A tryptophan lies in the middle of the binding site on the pEK499-p136 HEPN domain-containing protein from Paraburkholderia, among nonpolar helical residues bordered by charged ones. The design is an 88-residue minibinder. All structures and changes in binding described here come from computation, not measurement.

Target: MNSLPPAKVLGGSQTGEINRKDGTFHTLDLRFYLDLLREDQDLQRHFLRTWAMGALLMLGDELGDHRYFDRAPILELVYHLRNGIAHGNTFNITDDGKKRLAKHLAHNGNAAAKNPMGTVYEITPNLTGPVLFDFVGAADVIDILRSVEVYLSQ

Starting binder: DFRLDREDFKEVGELVEELVDDHGGDDDDDDDSDDRVAYLVFMYAVVMKFRLMAEEDGDDDEEFYGLLDAVLESTEILLRIILRRRRR

Here is the predicted structure of the unmutated complex.
């Protein structure tokens, strides 16, 4: 992932600018997009899911890039979530993924943050179907992020 | 390189400085982490701007605020995870 192109969001203004190389720009109408998002429940759901997918992709890639070699279950959970998300938001666990699961469990059982019922989410070798928001919901994604933060702080 | 309007950048920048101060540390020379920080700061600023604009409108849709706050909170957590490496 390369640097983002320059973008400018005017202060007190409800517009921003996205520059072309020649210095001209597209005007970004934040008012229009806020009004669209506010009025469309399906768009809100897609917006939240897209954000959650990006969050887990970035987390998984950050963990991998910085050699988090501890195979703790919460980190392994992120690994398999990230892989499913990167491949069309669908669990399609390869033979290598199954071998990894045989050695390192992937779950939030010991995680610092879980839903009030204490639900445990575990990646099993034959797991299939959509990742978000089928396997875990939006709040569970936030709990996973919190749990990783707590784990890495120890 | 990611840029916001100066006023919006100042507000987000102050939040990022608080997160860095809470965790401390030096910059990592990993370019991918810097790109992720820049992206997350931009997304935070946009969603925060949406929240402020909705507040100015007098919007009382608790579910909509909940959606925006979820994105803001998750972005803060991610920033803290990534920026803690600056303490290494």

The binder's second and third helices flank that tryptophan, W51. Each round modifies the current lead, initially this starting design, and is compared with it.

## Round 1: positions 8, 15 and 64

D8→T + L15→V + F64→L leaves computed binding about level and is not kept. Binder F64 rests against target L34, L37, R38 and Q44, whereas the smaller leucine reaches only L37. The pose shifts, and new contacts elsewhere may compensate. The other substituted residues make no lasting contact.

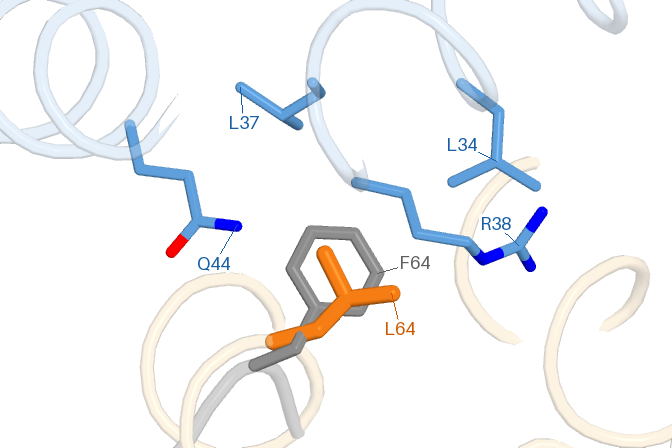
F64→L beside target L34, L37, R38 and Q44, with the old side chain gray, the new one orange and the target's residues blue. Each close-up shows one of several predicted models, with close polar atoms joined by dashes; the text counts only contacts that most of the models share.

## Round 2: the first helix

With D8→T + E11→A, the design ranks much as before, so the lead stands. Binder D8 only grazes target G11, and neither E11 nor the replacements engage the target. These acids appear dispensable.

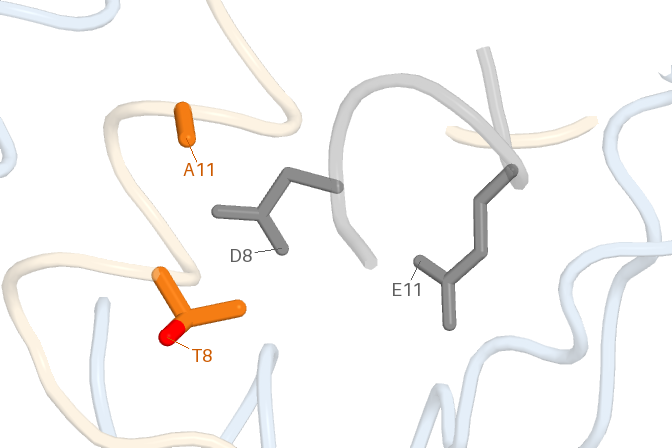
D8→T + E11→A, with the old binder laid onto the new pose and no target residue near enough to draw.

## Round 3: positions 49, 57 and 71

Predicted affinity falls sharply with K49→R + D57→N + V71→I, which is discarded. Binder D57 forms salt bridges to target R31 and R38; neutral asparagine offers just a hydrogen bond to R31. Arginine at 49 trades the lysine's hydrogen bond to the target S13 backbone for packing against L30. The isoleucine extends from target W51 to F47 and L48. The lost polar interactions are plausible causes, but cannot be separated.

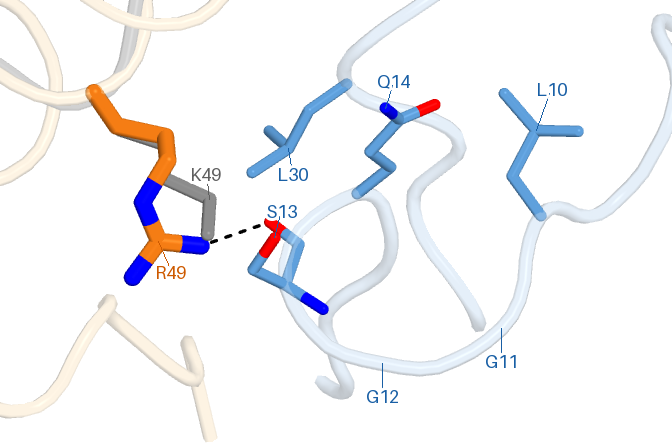
K49→R with target L10, G11, G12, S13, Q14 and L30.

## Round 4: positions 39, 75 and 86

Y39→T + T75→V + R86→N ranks better and becomes the current lead. Threonine at 39 touches target M58, as the tyrosine did. Valine at 75 gives up contact with target W51, and position 86 has no stable partner before or after. These contacts do not explain the gain.

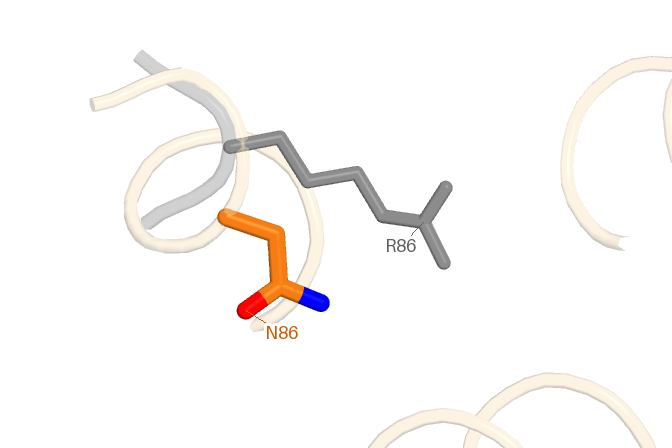
R86→N, with no target residue within drawing range.

## Round 5: positions 21 and 81

D21→E + I81→H sends computed binding far down and is dropped. Binder I81 sits against target L59, V148 and E149, while histidine meets E62 instead in a shifted pose. Since position 21 lies in a loop without lasting target contacts, the likelier cause is replacing a branched hydrocarbon with a polar ring at a largely nonpolar patch.

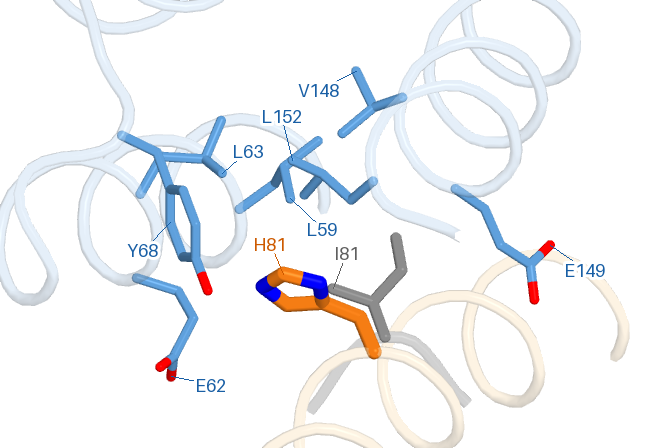
I81→H among target L59, E62, L63, Y68, V148, E149 and L152.

## Round 6: positions 9, 75 and 81

After F9→N + V75→Y + I81→K, the design ranks far worse, leaving the lead unchanged. The lysine forms a salt bridge to target E149 but abandons L59 and V148, and binder R80 loses its own bridge to E149. The tyrosine reaches target W51; position 9 stays out of contact. Together with round 5, this suggests that 81 needs a hydrophobic side chain.

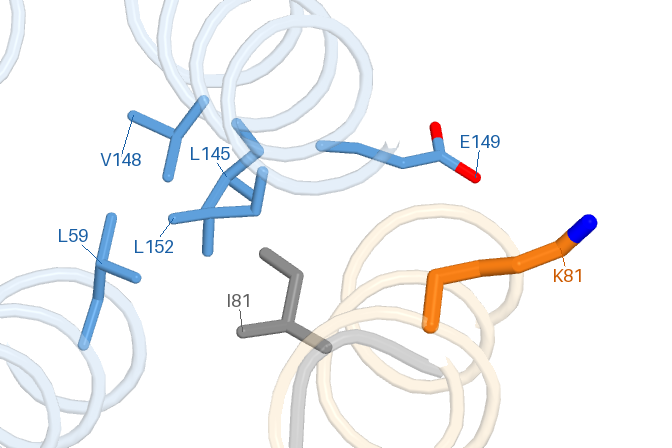
I81→K near target L59, L145, V148, E149 and L152.

## Round 7: positions 38, 39 and 71

Predicted affinity holds roughly steady with A38→R + T39→F + V71→I, which is set aside. The new arginine touches target L4, phenylalanine retains M58, and isoleucine adds L48 to the valine's F47 and W51. More packing brings no net benefit here.

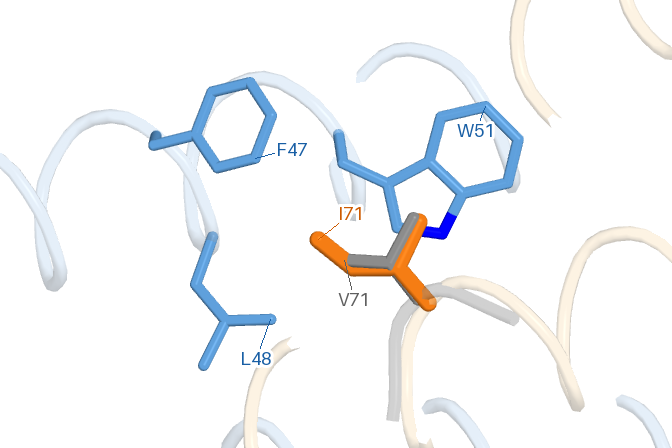
V71→I against target F47, L48 and W51.

## Round 8: the third helix

E63→L + E73→Q + I77→L scarcely alters the ranking and is not adopted. Glutamine at 73 loses the salt bridge to target R146, and binder R80 loses its bridge to E149, so neither pairing seems essential. Leucine at 77 preserves packing with target L145, R146 and E149, while 63 remains unengaged.

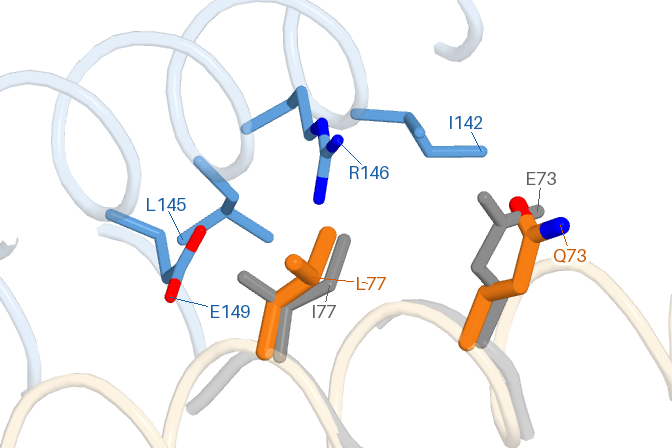
I77→L + E73→Q alongside target I142, L145, R146 and E149.

## Round 9: positions 40, 64 and 85

Computed binding goes down steeply with L40→F + F64→Y + R85→K, and the set is rejected. Phenylalanine at 40 still meets target M58. Tyrosine at 64 keeps target L34, L37 and R38 but loses Q44, and lysine at 85 forfeits the arginine's hydrogen bond and packing with target H66. Any of these could contribute.

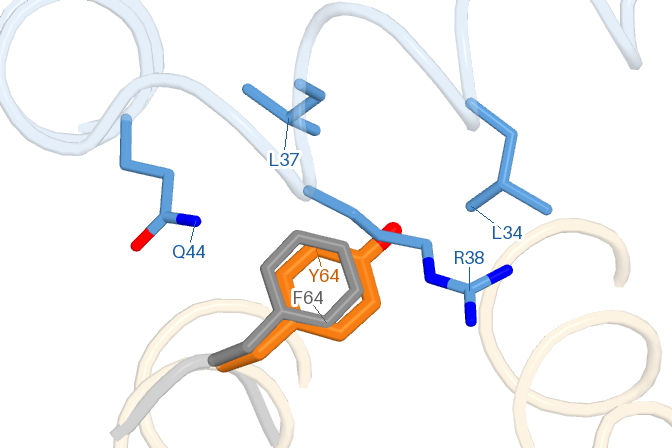
F64→Y with target L34, L37, R38 and Q44.

## Round 10: positions 9, 40 and 64

F9→L + L40→F + F64→Y also ranks far worse, and the lead stays. Both aromatic replacements make the same contacts as in round 9, and position 9 makes none. With binder R85 intact this time, suspicion rests on the shared pair. A bulkier residue at 40 or an added hydroxyl at 64 may fit poorly, consistent with the shifted pose in both rounds.

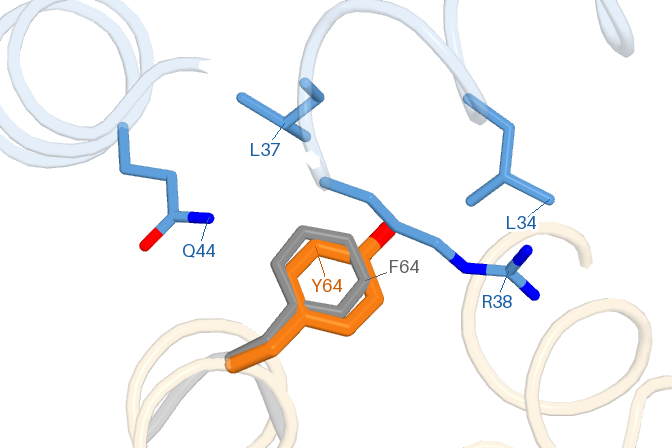
F64→Y in this variant, beside target L34, L37, R38 and Q44.

## Round 11: two phenylalanines

For F9→H + F42→Y, predicted affinity is essentially unchanged, and neither is retained. These positions have no persistent target contact before or after, which may be why more polar rings are tolerated.

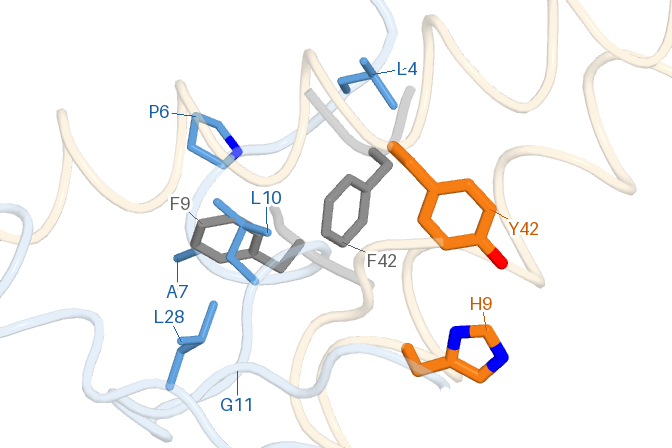
F42→Y + F9→H near target L4, P6, A7, L10, G11 and L28.

## Round 12: positions 38, 47 and 67

A38→L + V47→T + L67→S lowers computed binding and goes no further. Binder L67 packs against target Q44 and F47, whereas the small, polar serine merely brushes L48. That loss is the likeliest cause, because binder positions 38 and 47 have little or no contact in either form.

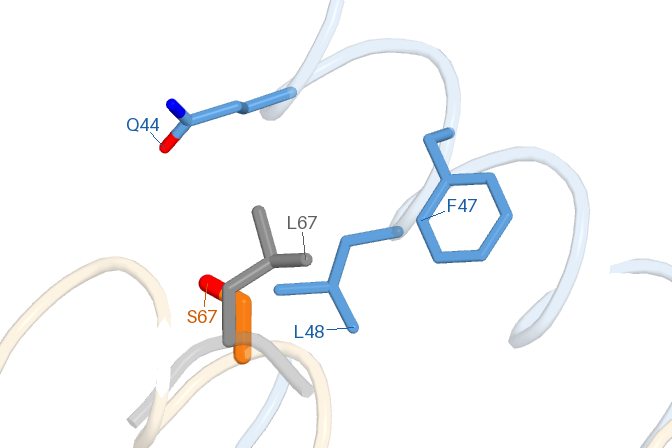
L67→S opposite target Q44, F47 and L48.

## Round 13: positions 71 and 85

Predicted affinity rises with V71→I + R85→L, and this design becomes the current lead. Binder R85 engages only target H66; leucine nestles among E62, L63, H66, Y68 and L152, with a backbone hydrogen bond to H66. Isoleucine at 71 again adds target L48. Because V71→I brought no net gain in round 7, the leucine's wider nonpolar packing is the more probable source, though it is never tested alone.

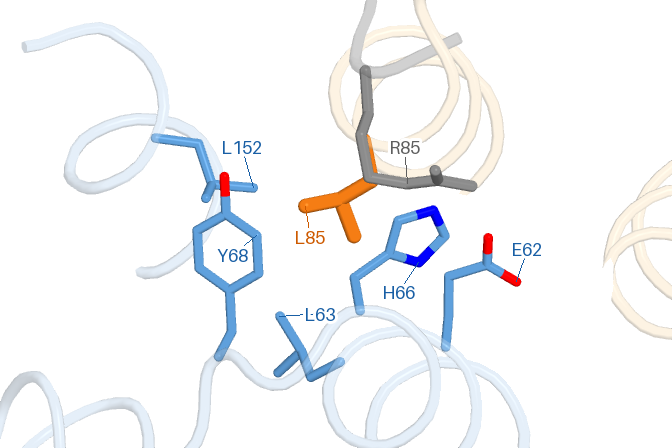
R85→L among target E62, L63, H66, Y68 and L152.

## Round 14: positions 8, 50 and 84

The design carrying D8→T + F50→L + R84→E ranks about level and does not replace the lead. Binder F50 spans target L30, Y33, L34 and L37, but leucine keeps only L34. Glutamate at 84 weakens the arginine's contact with target L152, and position 8 stays clear. Why the reduced packing costs so little is not evident.

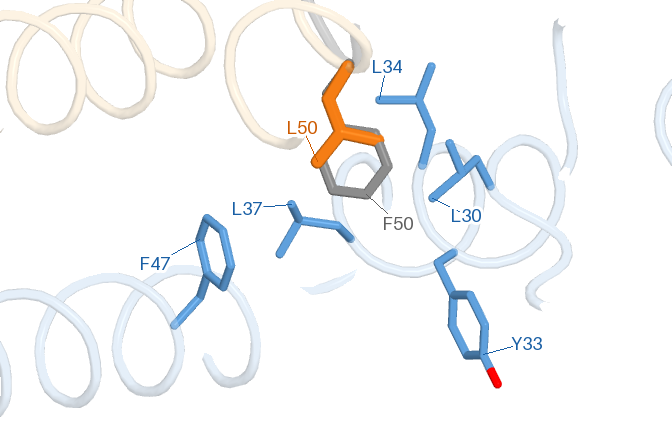
F50→L with target L30, Y33, L34, L37 and F47.

## Round 15: positions 36, 40 and 71

With R36→V + L40→F + I71→K, predicted affinity falls heavily, and the lead is retained. Valine at 36 still touches target M58 but loses the salt bridges to E62 and D65. Phenylalanine at 40 remains against M58. Lysine at 71 hydrogen-bonds to the target F47 backbone, yet places a charge among F47, L48 and W51. Each is a credible liability.

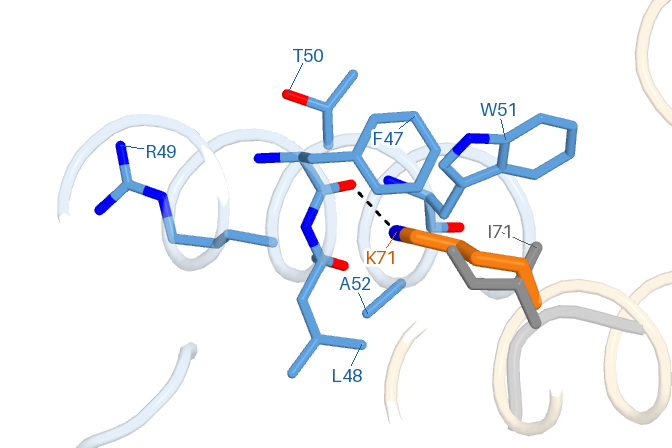
I71→K beside target F47, L48, R49, T50, W51 and A52.

## What the target favors

The best design comes from round 13 and carries Y39→T + V71→I + T75→V + R85→L + R86→N. It ranks better than the start, with a confidently predicted interface.

Final binder: DFRLDREDFKEVGELVEELVDDHGGDDDDDDDSDDRVATLVFMYAVVMKFRLMAEEDGDDDEEFYGLLDAILESVEILLRIILRLNRR

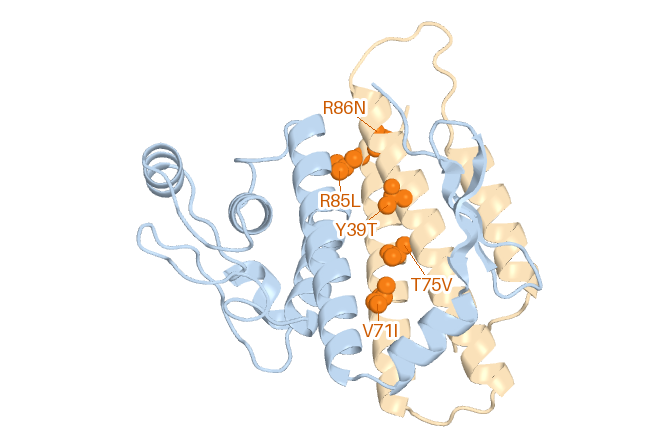
The final complex, with the target pale blue, the binder pale orange and side chains that differ from the start as orange spheres.

The predictions favor aliphatic side chains along the binder's third helix: leucine at 67 against target F47, valine or isoleucine at 71 against W51, isoleucine at 81 against L59 and V148, and leucine at 85 between L63, Y68 and L152. Binder F50 and F64 cover the target's L34 and L37, although leucine is tolerated at either position.

Around this core, the better-ranked designs keep binder R36 paired with target E62 and D65, D57 with R31 and R38, and K49 with the S13 backbone. The salt bridges from binder 73 and 80 appear less important. Judging from combined substitutions, the features to avoid are polar or charged residues at 67, 71 and 81, and phenylalanine at 40, particularly alongside tyrosine at 64.